The target was histidinol-phosphatase.

Target sequence: MTLAIFDLDNTLLAGDSDHAWGEFLVEEGLVDAEVYRQANDRFYQEYLNGELDVFEYQRFALQPLSTHSMEELESWREAFMAKKVQPMMLEKAAKLLADHRAQGHTLMIITATNRFITEPIAELLGVDYLIATEPELVNGRFTGEVAGTPSFQEGKVVRLNDWLEAFDETLDGAWFYSDSHNDVPLLKLVQNPVAVDPDPTLEKLANEKGWPVMSLRD

Starting minibinder sequence: MTELEKKEARLKKVSRHLAFVQRKVAYYEKYGSSKNDKELLKFLKVQESLEEEIVSNLKKQIAALEQ

Structure prediction before any mutation:
């Protein structure tokens, strides 16, 4: 099979679903706004300084999932889809996915954002597979921990390789679409890397490497 | 898998998702009142049209392989 692999946030969506989820929780009064502001400021400074612990960040992002029933979380996710995700949907992303689908390619989203919030987005877009950061689920309840390897940077390569082995598949002829320099490890592994609305670092690298640059916005 | 079996599997997958999209279109045509609902409906109609074309083409390709 030929894989067409897509990052989700700022690639297929006109925004970041993880960030939008955090904003939604604050706006709805579901988390303490000052706690979230202070934590976000700290993680952002750690990111800028090259000191971010991705597991610590993911545990912070997942903690609200551990303190509420699945019924409450699913109700909030429906409201989140309506208020935050629907405005981020891109017609050009639907057209790009359809072009690959028409060629008989297998569509995959690979994202750092957790499966709880990304699964309904992936279903709406109609992809065949979703590789996401997995929130740990025990006895029908989220623990606030990450299960296995977060799907972030080199972790995306780890998670994709696990999928390839489990499905007895290869990257032969594979495509990967991303906006972020954080995805360069995976962009370098596919035969058809594509920069989509790229950050300045990725755009410079794409021009140097002769990788196509495109936009799904406007 | 044979080429026919591959196309039949794809037809099944796309047809299932097309049915999901069509149910969403029907729901938002009847109940969608917010600005966000109308924006989603516009997106869903584009998606419906694209997937209808894929299904039509797969059906033709399968028929050609069976004859």
């Amino acid at each position: 099979m030929t894989l067409a692999i897509f990052d989700l946030d700022n690639t297929l969506l006109a925004g970041d679903s993880d960030h939008a989820w955090g904003e939604f929780l604050v706006e709805e009064g579901l988390v303490d706004a000052e706690v979230y502001r202070q934590a976000n400021d700290r993680f952002y400074q750690e990111y800028l300084n090259g000191e971010l612990d991705v597991f610590e960040y993911q545990r912070f992002a997942l903690q609200p999932l551990s303190t509420h029933s699945m019924e409450e979380l699913e109700s909030w996710r429906e409201a989140f889809m309506a208020k935050k995700v629907q405005p981020m949907m891109l017609e050009k992303a639907a057209k790009l996915l359809a072009d690959h689908r028409a060629q008989g390619h297998t569509l995959m989203i690979i994202t750092a954002t957790n499966r709880f919030i990304t699964e309904p987005i992936a279903e709406l877009l109609g992809v065949d597979y979703l590789i996401a950061t997995e929130p740990e689920l025990v006895n029908g309840r989220f623990t606030g921990e990450v299960a296995g390897t977060p799907s972030f940077q080199e972790g995306k390569v780890v998670r994709l390789n696990d999928w390839l082995e489990a499905f007895d598949e290869t990257l032969d002829g594979a495509w990967f679409y991303s906006d972020s320099h954080n995805d360069v490890p995976l962009l370098k592994l596919v035969q058809n890397p594509v920069a989509v609305d790229p950050d300045p670092t990725l755009e410079k690298l794409a021009n140097e490497k002769g990788w196509p640059v495109m936009s799904l916005r406007d | 898998m044979t080429e026919l079996e591959k196309k039949e599997a794809r037809l099944k997958k796309v047809s299932r998702h097309l049915a999901f999209v069509q149910r969403k279109v029907a729901y938002y045509e009847k109940y969608g009142s917010s600005k966000n609902d109308k924006e989603l409906l516009k997106f869903l109609k584009v998606q419906e049209s694209l997937e209808e074309e894929i299904v039509s083409n797969l059906k033709k390709q399968i028929a050609a392989l069976e004859q």

All structures and outcomes described here were predicted by a model rather than measured, and real binding may differ.

The first candidate carried the swap L44F, and the predicted verdict was strongly destabilizing for binding. Leu44, on the binder's second helix, had only grazed the target's Leu124, yet with phenylalanine there the binder could not be placed reliably. So light a contact did not explain the loss, though the larger, rigid ring may have lacked room. The starting design remained the running best.

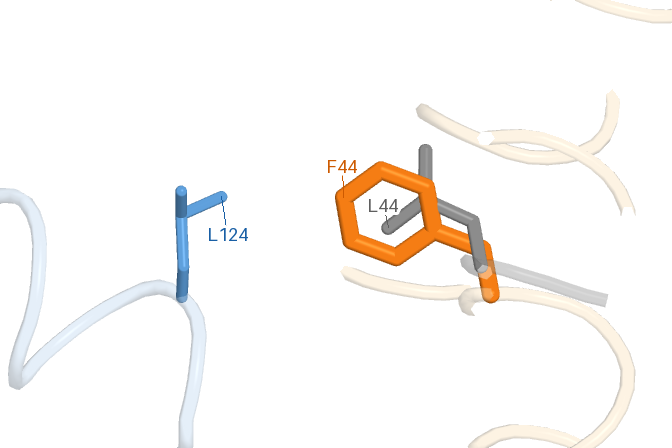
L44F is shown beside the target's Leu124, with the old side chain in gray, the new one in orange and the target in blue. Dashes in these pictures mark polar contacts in a single prediction; the discussion ignores those that don't recur across predictions.

In summary, H17R was a large predicted setback. His17, on the binder's first helix, had rested against the target's Gly126 and hydrogen-bonded to the backbone of Glu123, Leu124 and Gly126. With arginine, no dependable arrangement of the complex emerged. A long, charged chain was presumably a poor substitute for a compact ring lying so close to the target's main chain.

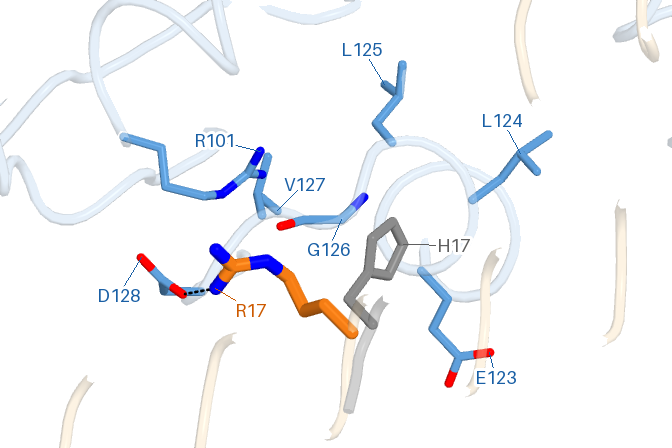
H17R is shown with the target's Arg101 and the stretch from Glu123 to Asp128.

Next came N36D, which lowered the predicted affinity relative to the running best. Asn36, on the binder's second helix, had hydrogen-bonded to the backbone of the target's Ala82 and leaned on Pro87. Aspartate kept no lasting contact, and the binder sat differently. An amide can donate a hydrogen bond to a backbone carbonyl and a carboxylate cannot, which may explain why a similar shape was not enough.

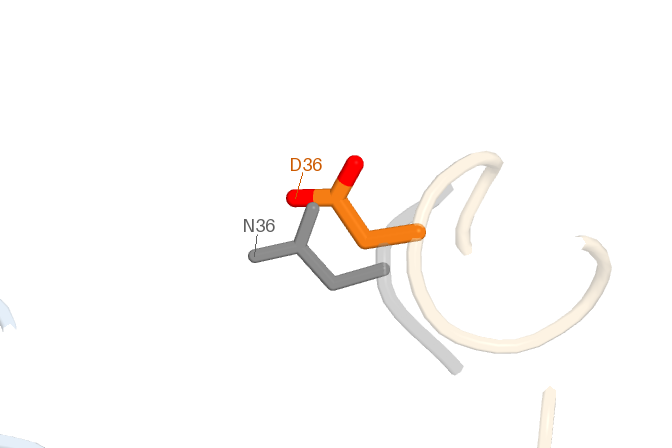
N36D is shown with the previous binder laid onto the new pose.

Once R10N was introduced, the design became a tighter binder in the prediction. Arg10, on the binder's first helix, had lain against Gly104 in a target loop, whereas asparagine hydrogen-bonded to the backbone of the target's Arg101. The short amide probably suited this spacing, and removing a positive charge near that arginine may also have helped. This candidate became the running best.

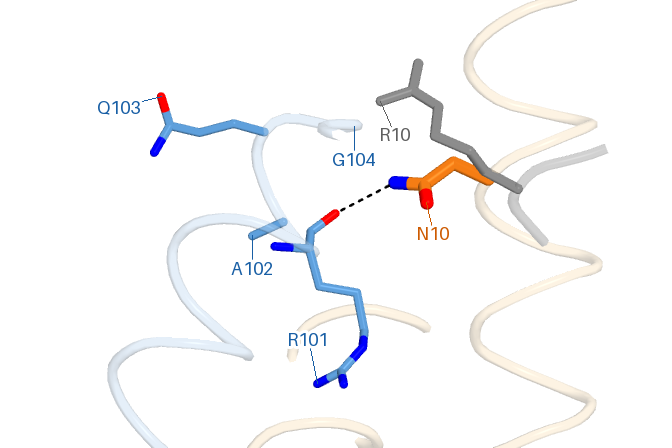
R10N is shown with the target's Arg101, Ala102, Gln103 and Gly104.

The complex formed with the binder bearing F43L was predicted to be far looser than with the running best. Phe43, on the binder's second helix, had nestled among the target's Met89, Leu90, Glu91 and Ala94. Leucine found no stable hold, and the binder shifted. Its Tyr28 lost a hydrogen bond to the target's Gln86, and its Asn36 parted from the target's Lys83 backbone and Pro87. Hydrophobicity alone apparently could not replace the reach and broad face of the ring.

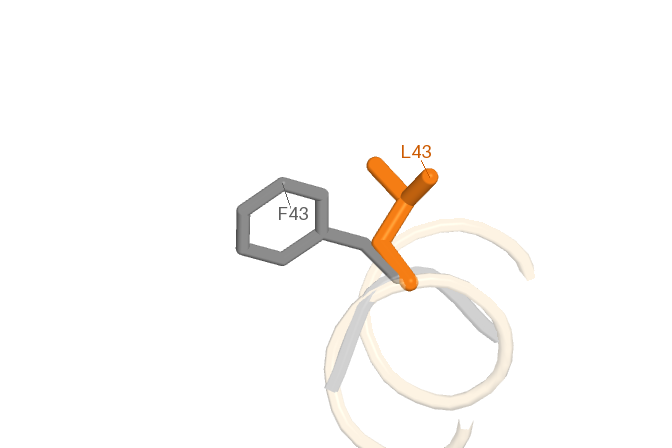
F43L is shown with the previous binder superimposed on the new pose.

For the candidate carrying S33K, the computed verdict was strongly stabilizing for binding. Position 33 lay in a binder loop, and neither serine nor lysine touched the target consistently, so the contacts did not explain the gain. An effect on loop conformation or on longer-range electrostatics was possible. The swap joined R10N in the running best.

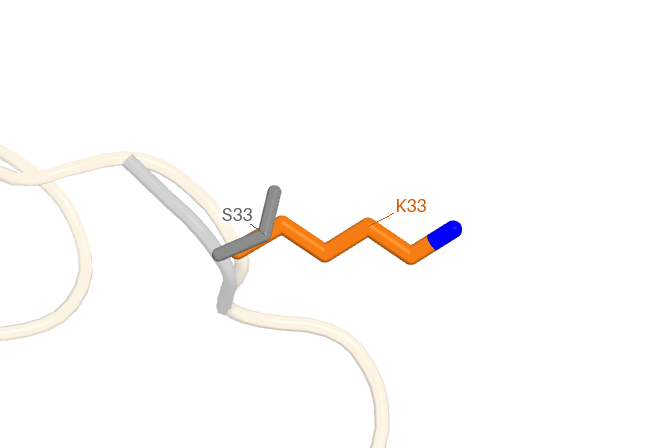
S33K is shown in its loop on the binder.

H17F amounted to a predicted improvement. The binder's histidine had hydrogen-bonded to the backbone of the target's Glu123 and Leu124 and touched Gly126. Phenylalanine gave up those bonds and lay against the target's Arg101, Leu125 and Gly126, while the binder's Glu51 also settled against Arg101. Broader nonpolar contact seemed to outweigh both the lost bonds and the loss of links from the binder's Tyr28 and Asn36 to the target's Gln86, Lys83 and Pro87. The running best now carried R10N+S33K+H17F.

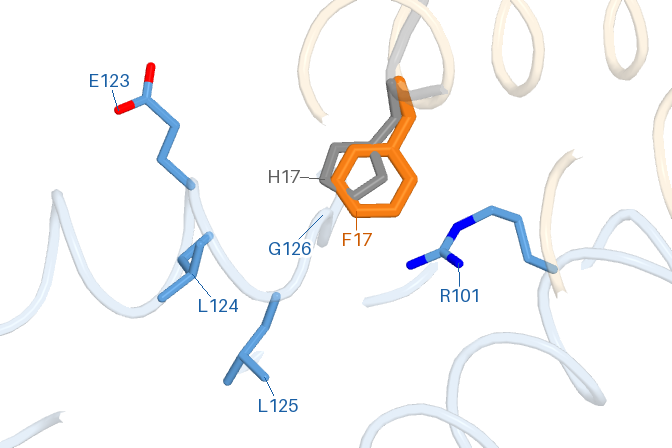
H17F is shown with the target's Arg101 and Glu123 through Gly126.

With F17D at the same position, the modelled affinity fell far below that of the running best. Aspartate kept none of the ring's contacts, and the binder moved, drawing its Lys13 out of close packing with the target's Asp128 and its Phe20 away from the target's Glu123 and Leu124. A small carboxylate is costly to remove from water, and the target's nearby acidic residues may also have repelled it.

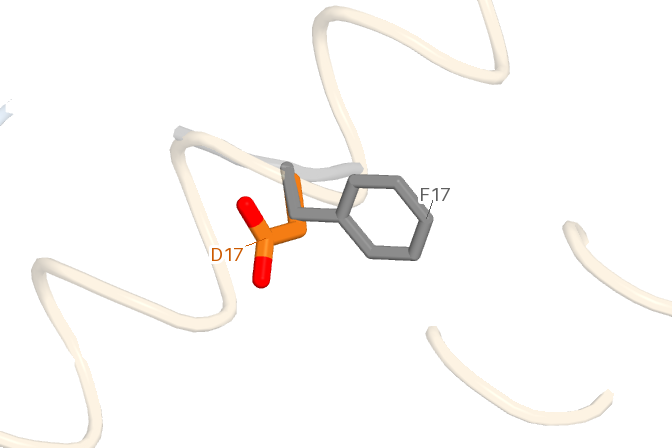
F17D is shown with the previous binder overlaid on the new pose.

After E39N was introduced, the design was expected to bind neither more tightly nor more weakly. Glu39, on the binder's second helix, had only brushed the target's Gln86, whereas asparagine hydrogen-bonded to that residue's backbone. The binder's Tyr28 and Asn36 also regained the contacts lost with H17F. These additions perhaps did little more than replace interactions with water, and the swap was not kept.

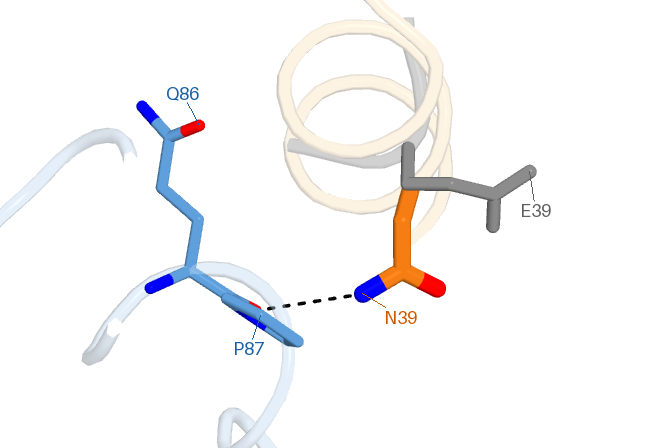
E39N is shown with the target's Gln86 and Pro87.

The complex containing F43W was predicted to be about as tight as with the running best. Tryptophan preserved the contacts with the target's Met89, Leu90, Glu91 and Ala94, reached Leu125 and hydrogen-bonded to the Leu90 backbone. Meanwhile the binder's Gln47 lost its bond to the backbone of the target's Leu124. The site appeared to accept a larger aromatic ring, with gains and losses roughly cancelling, and the binder retained Phe43.

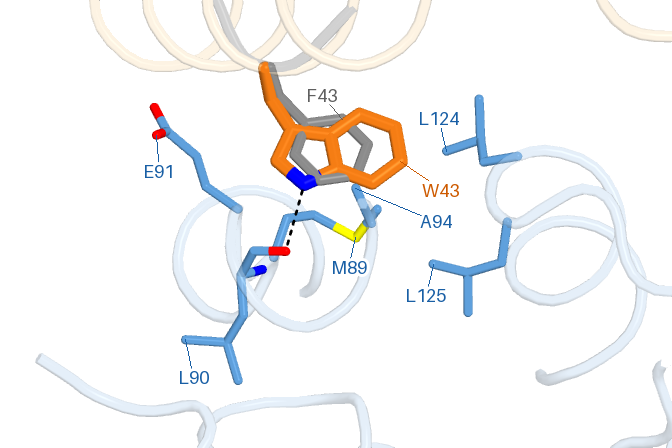
F43W is shown among the target's Met89, Leu90, Glu91, Ala94, Leu124 and Leu125.

The K13R candidate received a neutral verdict for predicted binding. Lys13, on the binder's first helix, had formed a salt bridge with the target's Asp128 and a hydrogen bond to the His105 backbone. Arginine kept both, and also touched the target's Arg101 and bonded to its backbone. Either long, positive side chain seemed able to do the essential work, so lysine stayed.

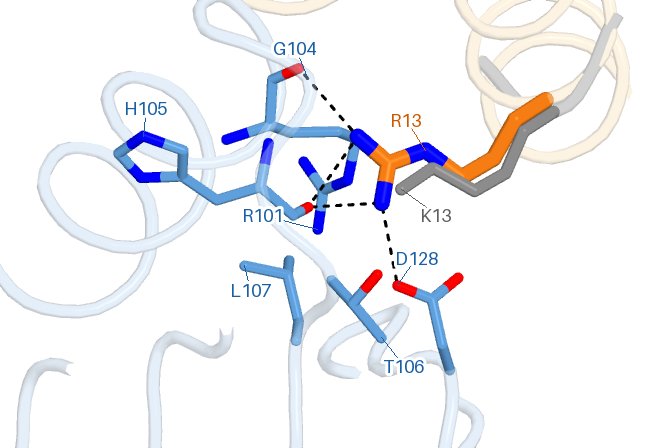
K13R is shown with the target's Arg101, Gly104 through Leu107, and Asp128.

On balance, Q47M was a neutral change in the prediction. Gln47, on the binder's second helix, had hydrogen-bonded to the backbone of the target's Leu124, while methionine instead rested against the target's Ala94. A nonpolar contact apparently compensated for the polar one, suggesting that this bond was replaceable. The running best kept glutamine.

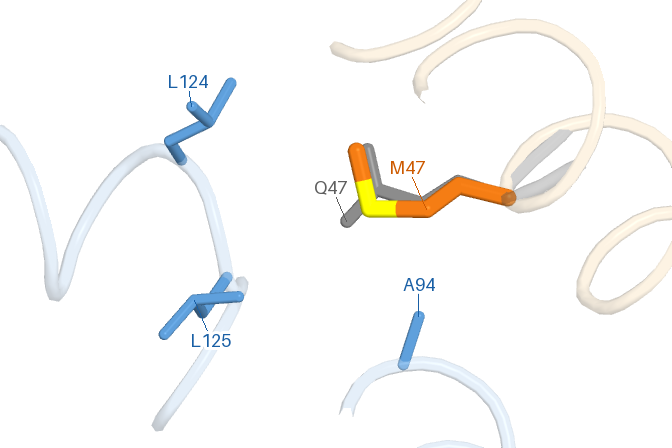
Q47M is shown with the target's Ala94, Leu124 and Leu125.

In the case of F17Y, the computed affinity was neither raised nor lowered appreciably relative to the running best. Tyrosine covered the target's Arg101, Leu125 and Gly126 as phenylalanine had, and added hydrogen bonds to the backbone of Leu124 and Leu125. The shared ring probably supplied most of the benefit, with the hydroxyl only repaying the cost of leaving water. Phenylalanine was retained.

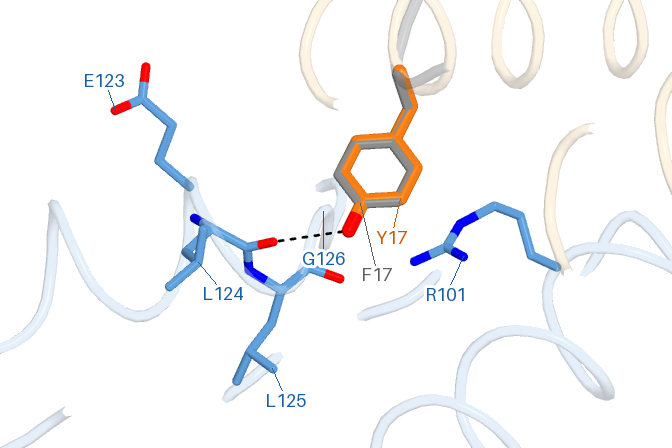
F17Y is shown beside the target's Arg101 and Glu123 through Gly126.

With L40F in place, the binder was predicted to hold about as tightly as before. Leu40, on its second helix, had touched the target's Gln86, and phenylalanine extended that contact to Met89 and Leu124. The binder's Phe17 also reached the target's Leu124, and its Tyr28 bonded again to the target's Gln86. There was evidently room for a ring, but the wider contact brought no clear advantage and the swap was not carried forward.

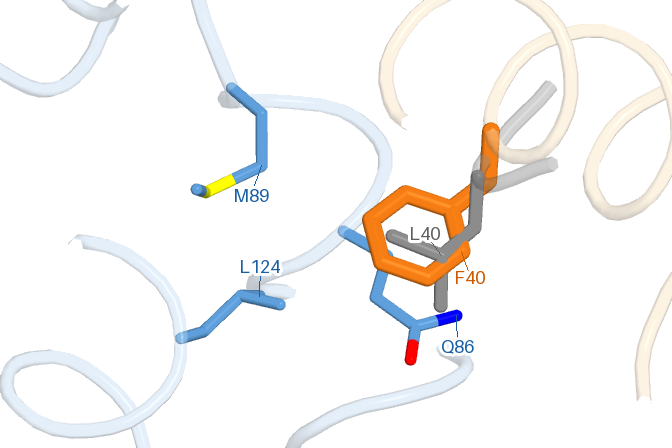
L40F is shown with the target's Gln86, Met89 and Leu124.

The modelled complex with the binder bearing E39H was likely no different in strength from that of the running best. Where glutamate had skimmed the target's Gln86, histidine lay against Pro87 and hydrogen-bonded to the Met89 backbone. The binder's Tyr28 and Asn36 recovered their earlier contacts, while its Phe43 lost touch with the target's Glu91. As with asparagine here, added polar contacts seemed to count for little, and glutamate remained.

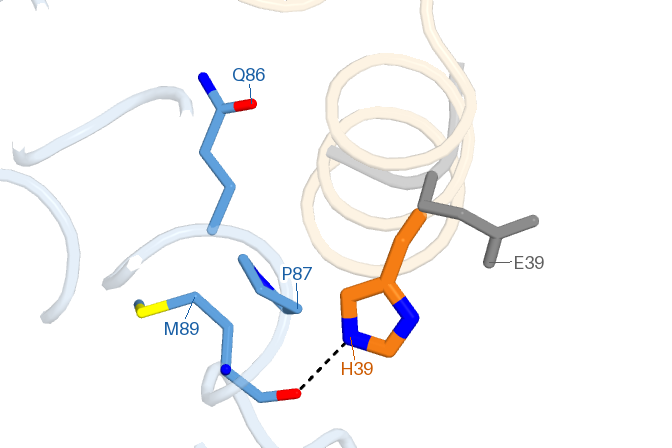
E39H is shown with the target's Gln86, Pro87 and Met89.

For the L50A candidate, the predicted verdict was neutral for binding. Leu50, on the binder's second helix, had lain along Ala94, Lys95 and Ala98 of a target helix, whereas alanine scarcely reached Ala98. The binder's Tyr28 and Asn36 again regained their contacts. Either that recovery offset the loss or the leucine had contributed little, and the running best was unchanged.

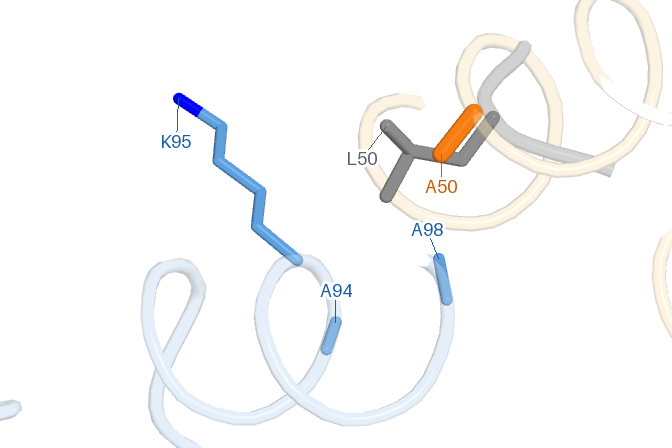
L50A is shown with the target's Ala94, Lys95 and Ala98.

F43Q came out as a large setback in the prediction. In place of the ring's close fit against the target's Met89, Leu90, Glu91 and Ala94, glutamine made only glancing contact with Gln86 and Met89. The binder's Gln47 also lost its bond to the backbone of the target's Leu124. Taken with the leucine and tryptophan candidates, this suggested that the site needed a broad aromatic surface.

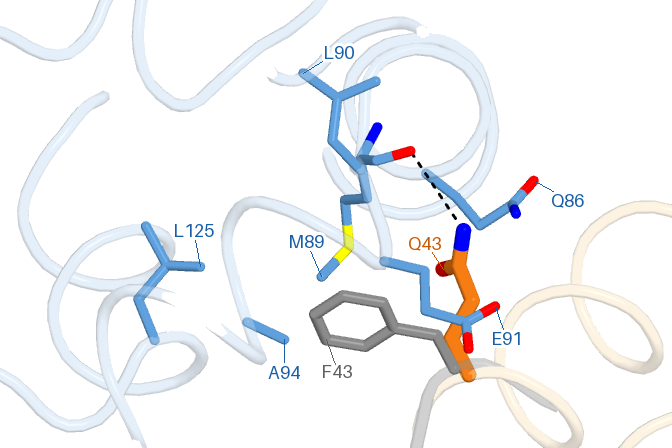
F43Q is shown among the target's Gln86, Met89, Leu90, Glu91, Ala94 and Leu125.

The best design overall carried R10N+H17F+S33K. It was predicted to bind far better than the starting design, and its interface was modelled with confidence.

Final sequence: MTELEKKEANLKKVSRFLAFVQRKVAYYEKYGKSKNDKELLKFLKVQESLEEEIVSNLKKQIAALEQ

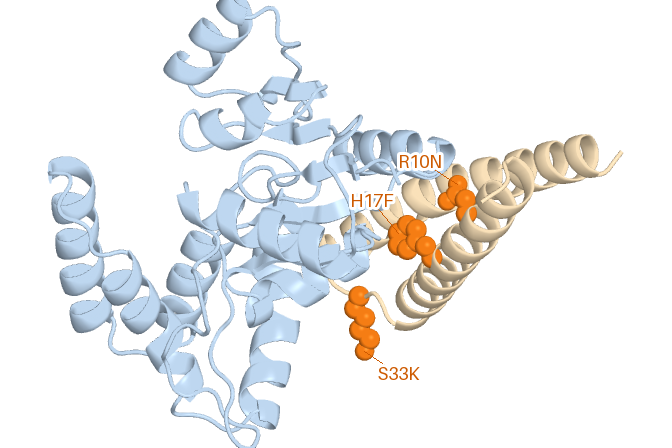
The whole final complex is shown with the target in pale blue, the binder in pale orange and the side chains that differ from the start as orange spheres.

The predictions favored a binder with an aromatic anchor on each helix. Position 17 did best with phenylalanine or tyrosine against the target's Arg101, Leu125 and Gly126, and position 43 with phenylalanine or tryptophan against the target's Met89, Leu90, Glu91 and Ala94. Around these anchors, they favored asparagine at binder positions 10 and 36 for bonding to the target's backbone, and accepted either lysine or arginine at 13 opposite the target's Asp128. Lysine was strongly preferred to serine at binder loop position 33, for reasons the contacts did not reveal. The binder's Val14, Phe20, Val46 and Ile54 added packing, and its Glu51 formed a salt bridge with the target's Arg101, although none of these was varied.

Binder positions 39, 40, 47 and 50 tolerated the swaps tried, and extra contacts there did not raise the predicted affinity. What the predictions disfavored in the binder was a charged side chain at 17, a smaller, nonaromatic one at 43, aspartate at 36 and the added bulk of phenylalanine at 44.